The starting design is a 90-residue minibinder that rests two helices against a bacterial antibiotic biosynthesis monooxygenase. All structures here are predictions, and each change in binding is a computational model's assessment of them, not a measurement.

Target sequence: MTVITAVLEAHPGREAELETELRKLVAQVAQEPGALEYTLHRAPDHASRFYFYERYRDQAAVDAHWATPYFKHFLDCVPELCATPPVVKFYESLSAIHEHRRA

Starting binder: GKNIVVLDIPKEFAESLIRVYSNGKSKRKDKFLLQMILSMYKIRIEEKLRELLGDDAEYEVEFELVGLSPKDEKGNYRLKLRPVRIIRRR

Backbone model:
Amino acid sequence: MTVITAVLEAHPGREAELETELRKLVAQVAQEPGALEYTLHRAPDHASRFYFYERYRDQAAVDAHWATPYFKHFLDCVPELCATPPVVKFYESLSAIHEHRRA
Amino acid sequence: GKNIVVLDIPKEFAESLIRVYSNGKSKRKDKFLLQMILSMYKIRIEEKLRELLGDDAEYEVEFELVGLSPKDEKGNYRLKLRPVRIIRRR
């Protein structure tokens, strides 16, 4: 289980374009068997800030995701659409509510 | 120095870096894409730094891209990075 977060900051005036590209990326990732969650968020108080919560079966699934042609397309868009380099961080899951819920 | 961190990256990442470095007279795009890739590989980079430096510290490091070459027939590339500033955090 590999958890990744990514924070993206759009250039002023490019927020809608960035969102469009990020939504396309989400739709493509839905086809990846190793991607268990891939959730796109926008900060309600900061229209330019987007946030991914991502969960993968393992590191091999992450590597497979990064090797896709649509991820390359996204990577090529980043310098034009983002004000700052996206920040990627890694986590281990320690606990979640589904572990405590019965049935 | 001689301290070079080598990462295996997908061909697709390498192609994006090559395009920016080859076409770009814009240092912003070069630095931008590299910084994103460095964050994606941070854990692997830190592991390799600990091996090279011989301790179990946490580092804040600036890197210079010094090489990018094909690794194998599967299309993977080797990204070669030289630390240019190392700050030991712990």

The binder's first helix sets Phe13 against target Trp66, Phe71 and Leu75, while Ser16 and Arg19 engage target Asp76. Its second helix lays Phe32, Met36 and Met40 along a largely nonpolar surface and hydrogen-bonds to a target strand through Ser39. Each step mutates the parent, meaning the best binder so far.

Step 1, valine in place of Met36, leaves the score essentially unchanged. Methionine reaches target Phe74, Leu75, Val78 and Pro86, whereas the shorter valine meets Leu75 and Pro85. A smaller nonpolar residue appears tolerable, but the parent keeps methionine.

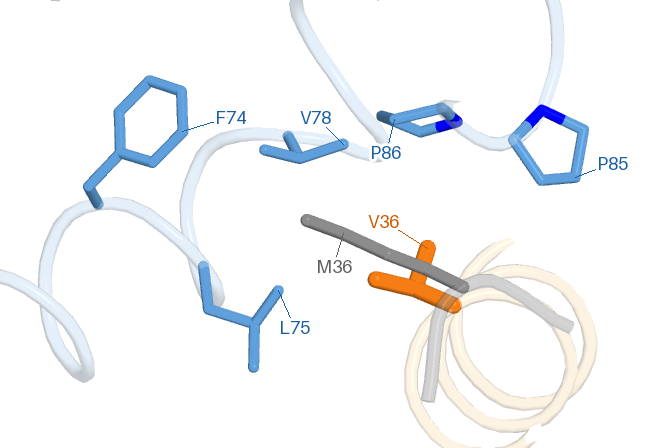
Valine (new, orange) in place of Met36 (old, gray), with target Phe74, Leu75, Val78, Pro85 and Pro86 in blue. These views use one predicted model apiece and draw its polar contacts as dashes; only those that persist from model to model count as bonds in the text.

Step 2, proline in place of Met36, is strongly disfavored by the calculation. The binder can no longer be placed reliably. Since valine is tolerated, the likely cause is proline's disruption of backbone hydrogen bonding in the second helix.

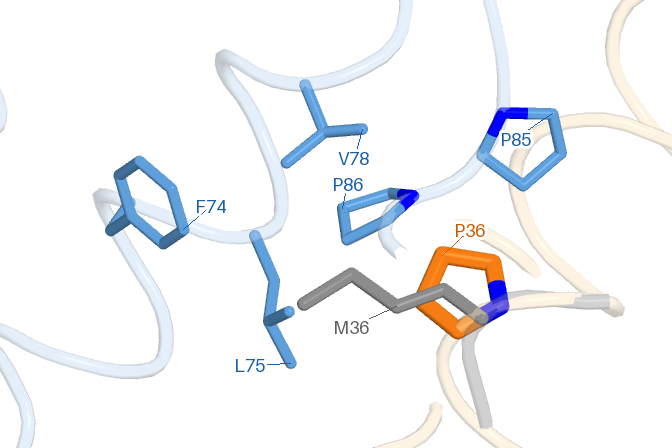
Proline in place of Met36, near target Phe74, Leu75 and Val78.

In step 3, leucine in place of Gln35 scores level with the parent. Both side chains lie against target Pro85, suggesting that extra hydrophobicity adds little at this second-helix position.

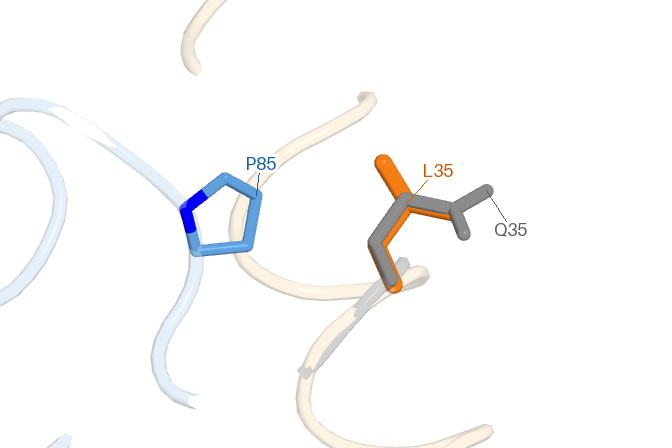
Leucine in place of Gln35, beside target Pro85.

Step 4 combines arginine in place of Glu12 with tyrosine in place of Phe32 and is far inferior by the score. In the parent, Glu12 touches target Lys72, and Phe32 covers target Val78, Pro79 and the Cys82–Pro86 loop. The variant yields no dependable structure of the complex. Arginine might repel the target lysine, but the two effects cannot be separated here.

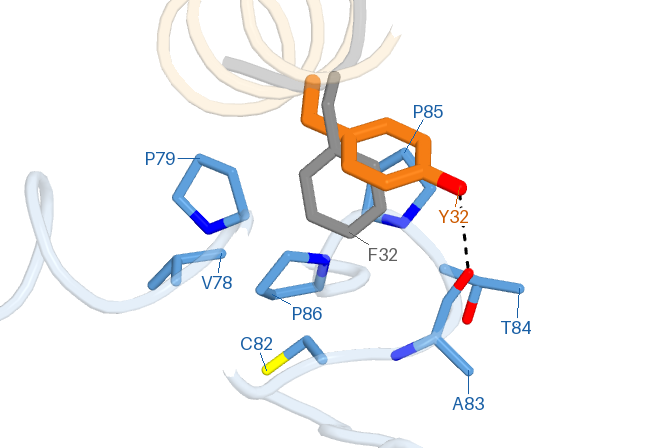
Tyrosine in place of Phe32, by target Val78, Pro79 and Cys82–Pro86.

Step 5 puts tryptophan in place of Ser39, which the calculation heavily disfavors. Serine sits against target Val88 and hydrogen-bonds to its backbone; with tryptophan, the binding arrangement is uncertain. The large ring probably cannot fit so close to the strand.

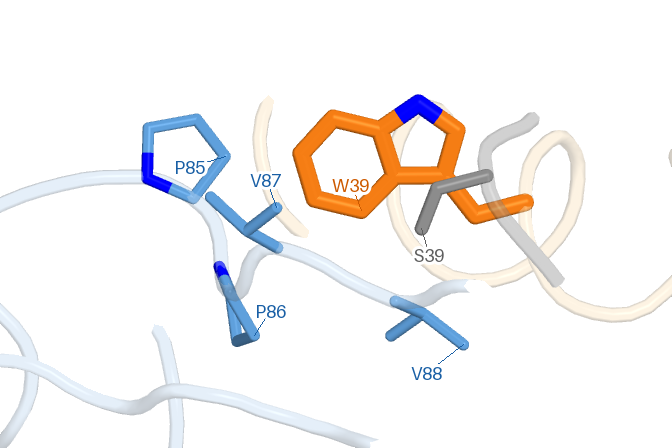
Tryptophan in place of Ser39, alongside target Pro85–Val88.

Step 6, tyrosine in place of Phe32 alone, is inferior by the score. Tyrosine gains a hydrogen bond to the backbone of target Ala83 but loses Val78, Pro79, Cys82 and Pro86, and binder Met36 also parts from target Val78. The new bond apparently fails to repay the lost packing. The setback is milder than in step 4, implying that the arginine contributes there.

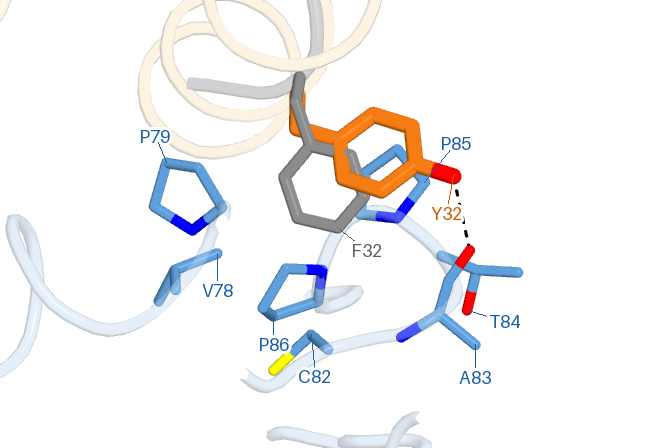
Tyrosine in place of Phe32, with target Ala83 and its neighbors.

In step 7, histidine in place of Met40 is sharply disfavored by the calculation. Methionine nestles among target Trp66, Phe71 and Val88, while the variant has no trustworthy placement. A rigid, polar ring is plausibly a poor match for this greasy pocket.

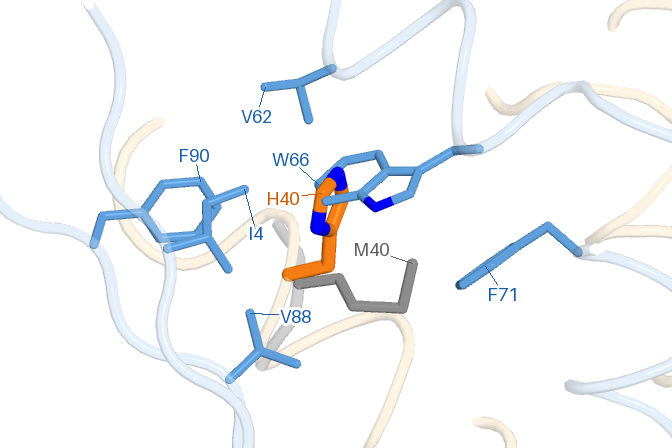
Histidine in place of Met40, overlaid on the parent's pose near target Trp66, Phe71 and Val88.

Step 8, tyrosine in place of Glu12, is neither favored nor disfavored. The ring keeps contact with target Lys72 and extends to Ala67, Thr68 and Pro69, yet the wider footprint brings no predicted gain in binding.

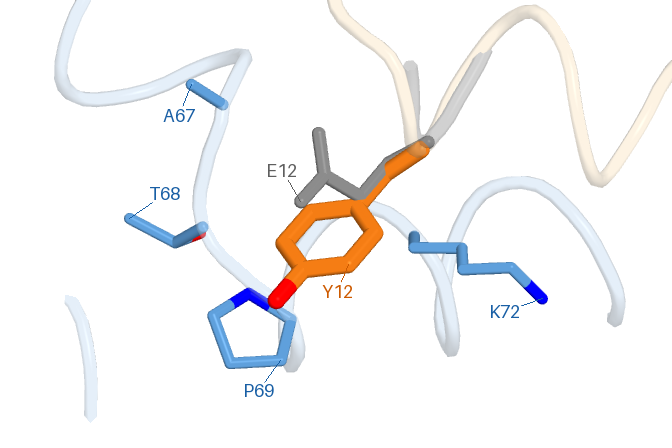
Tyrosine in place of Glu12, near target Ala67, Thr68, Pro69 and Lys72.

With aspartate in place of Glu12, step 9 roughly ties the parent by the score. The shorter acid still touches target Lys72, so side-chain size seems to matter little here.

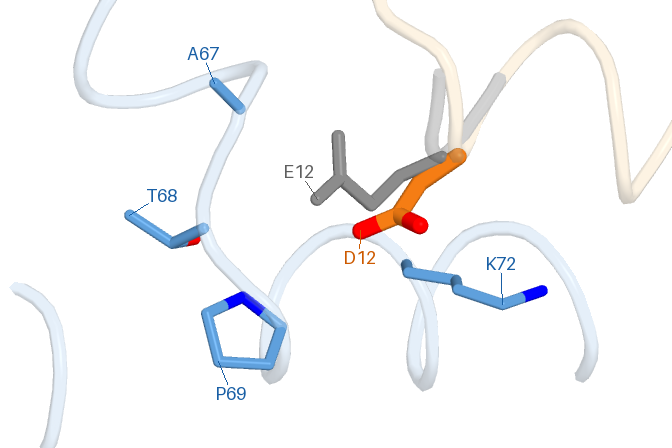
Aspartate in place of Glu12, near target Ala67–Pro69 and Lys72.

Step 10 introduces tyrosine in place of both Phe13 and Glu15, and the calculation disfavors the pair. Binder Tyr13 hydrogen-bonds to the backbone of target Trp66 but loses Phe71, and binder Tyr15 gives up the glutamate's contact with target Lys72. Binder Arg19 also loses its salt bridge to target Asp76, and binder Met36 leaves target Phe74. These losses may explain the result, though either mutation could be responsible.

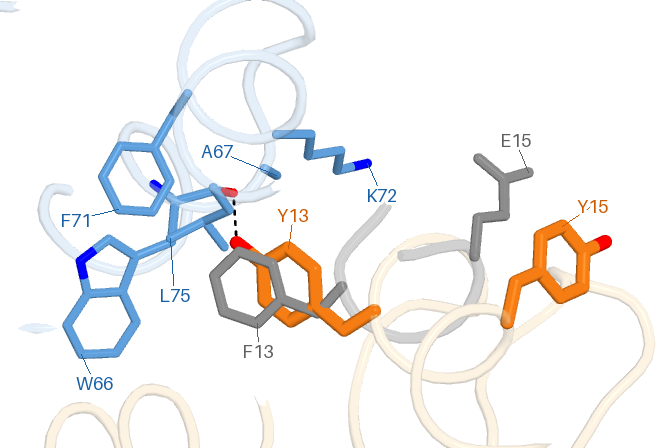
Tyrosines in place of Phe13 and Glu15, with target Trp66, Phe71, Lys72 and Leu75.

Step 11, aspartate in place of Glu60, makes no appreciable difference to the score. Neither residue engages the target steadily from this position on the binder's second strand. Elsewhere, binder Arg28 gains a hydrogen bond to the backbone of target Ala83, without evident benefit.

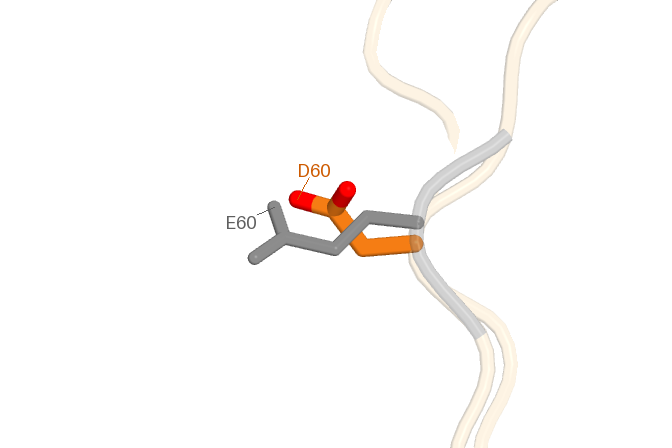
Aspartate in place of Glu60, with no target residue near enough to draw.

In step 12, isoleucine in place of Leu33 is neutral by the score. It retains target Leu75 and adds Pro79, while binder Met36 loses target Val78, perhaps an even trade. The starting design remains the parent.

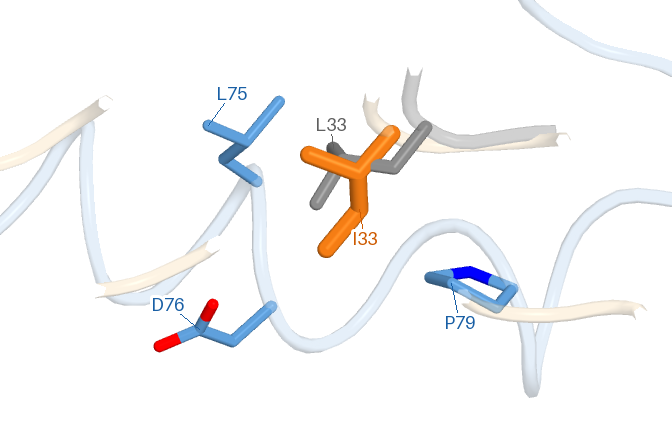
Isoleucine in place of Leu33, beside target Leu75, Asp76 and Pro79.

Step 13, phenylalanine in place of Met36, is superior by the score. The ring preserves methionine's contacts with target Phe74, Leu75, Val78 and Pro86 and also reaches Val88. It probably fills the nonpolar space between the target's helix and strand more completely than methionine or valine. This variant becomes the parent.

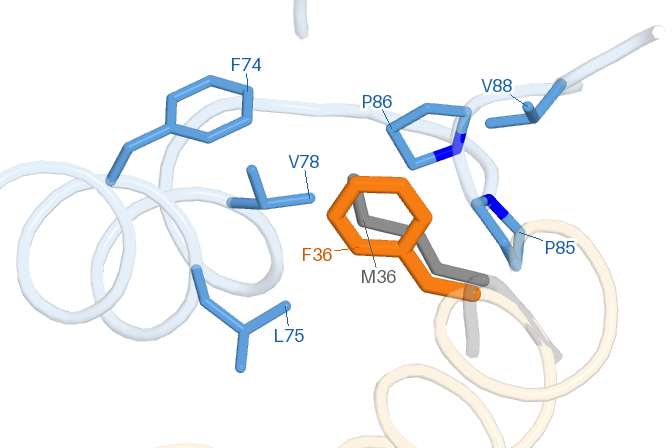
Phenylalanine in place of Met36, among target Phe74, Leu75, Val78, Pro86 and Val88.

Step 14 pairs lysine in place of Arg19 with leucine in place of Phe32, and the calculation favors the combination. Arginine forms a salt bridge with target Asp76 but lies near the like-charged Lys72; lysine avoids that approach and only grazes Asp76. Leucine holds target Val78, Cys82, Thr84 and Pro85 while releasing Pro79 and Pro86. Reduced repulsion or an easier fit against the loop could account for the gain, but neither mutation is tested alone. Both carry forward.

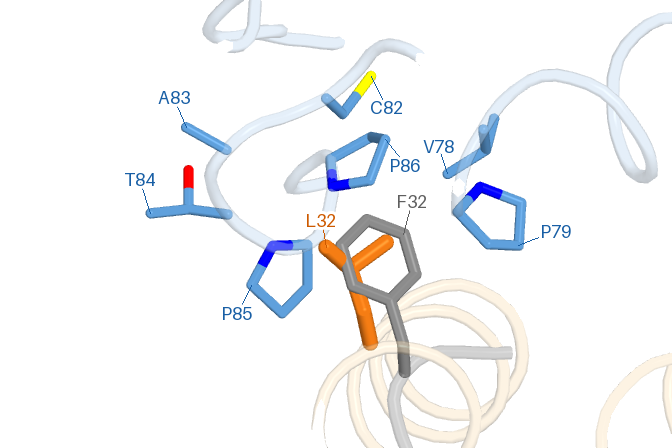
Leucine in place of Phe32, by target Val78, Pro79 and Cys82–Pro86.

In step 15, valine in place of Phe13 proves superior by the score. Valine keeps target Leu75 but no longer reaches Trp66 or Phe71. Meanwhile, binder Pro10 and Glu12 meet target Ala67, binder Ser39 meets target Val87, and binder Met40 loses target Val88. The smaller side chain may let the binder settle more comfortably against the surface. The mutation joins the parent.

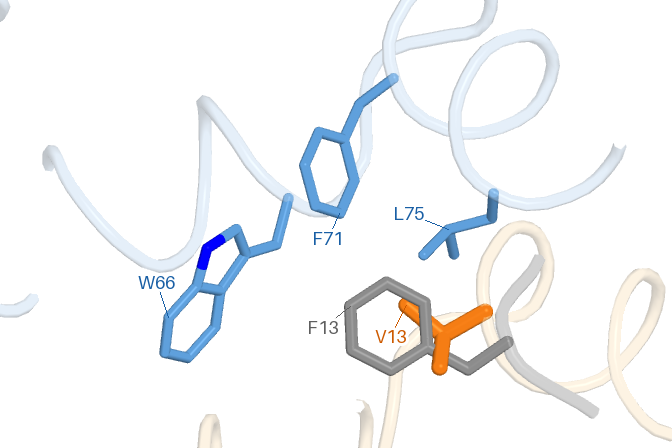
Valine in place of Phe13, facing target Trp66, Phe71 and Leu75.

Step 16, alanine in place of Ser16 with glutamate in place of Arg28, is on a par with the parent by the score. Alanine stays against target Leu75 but cannot make serine's hydrogen bond to Asp76. Glutamate drops arginine's glancing contacts with target His11, Pro79, Cys82 and Ala83, and binder Ser39 loses target Val87. These interactions seem dispensable in this combination, and the parent is retained.

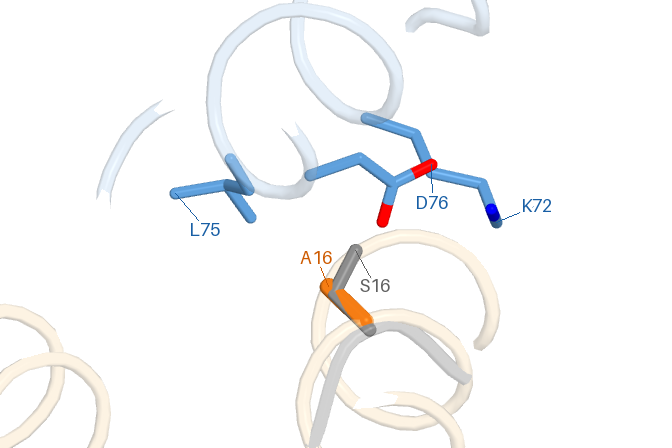
Alanine in place of Ser16, near target Lys72, Leu75 and Asp76.

The best design is that of step 15, carrying Val13, Lys19, Leu32 and Phe36. It is far superior to the start by the score, and its interface is predicted with confidence.

Final binder: GKNIVVLDIPKEVAESLIKVYSNGKSKRKDKLLLQFILSMYKIRIEEKLRELLGDDAEYEVEFELVGLSPKDEKGNYRLKLRPVRIIRRR

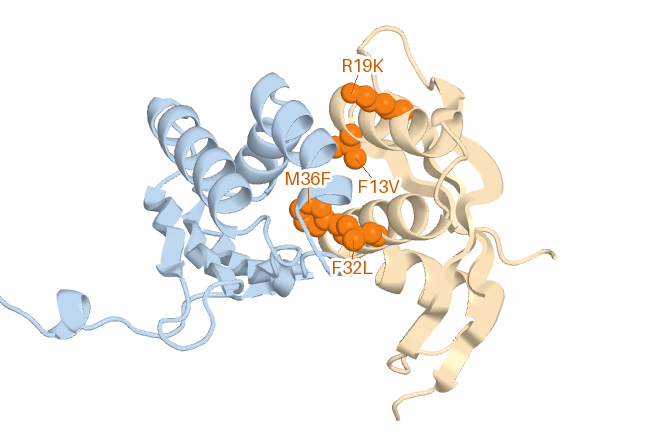
The final complex, with the target pale blue, the binder pale orange and side chains that differ from the start as orange spheres.

For this target, the predictions favor a helix with a nonpolar face formed by binder positions 32, 36 and 40. Phenylalanine is the best residue tried at 36, spanning target Phe74, Leu75, Val78, Pro86 and Val88. Methionine suits 40, against target Trp66 and Phe71. Position 32 takes a hydrophobic residue against the target loop, with leucine favored when accompanied by Lys19. Binder position 39 appears to need a small residue such as serine, which bonds to the backbone of target Pro86 and Val88, and at 13 compact valine is preferred to phenylalanine. Around this core, binder Lys19, Lys29 and Arg44 form salt bridges in the final model with target Asp76, Glu80 and Asp63, respectively, though their individual worth is untested.

The predictions argue against proline at binder position 36, tryptophan at 39, histidine at 40, tyrosine at 32, paired tyrosines at 13 and 15, and probably arginine at 12. Overall, they favor well-fitted nonpolar packing over hydrogen bonds gained at its expense.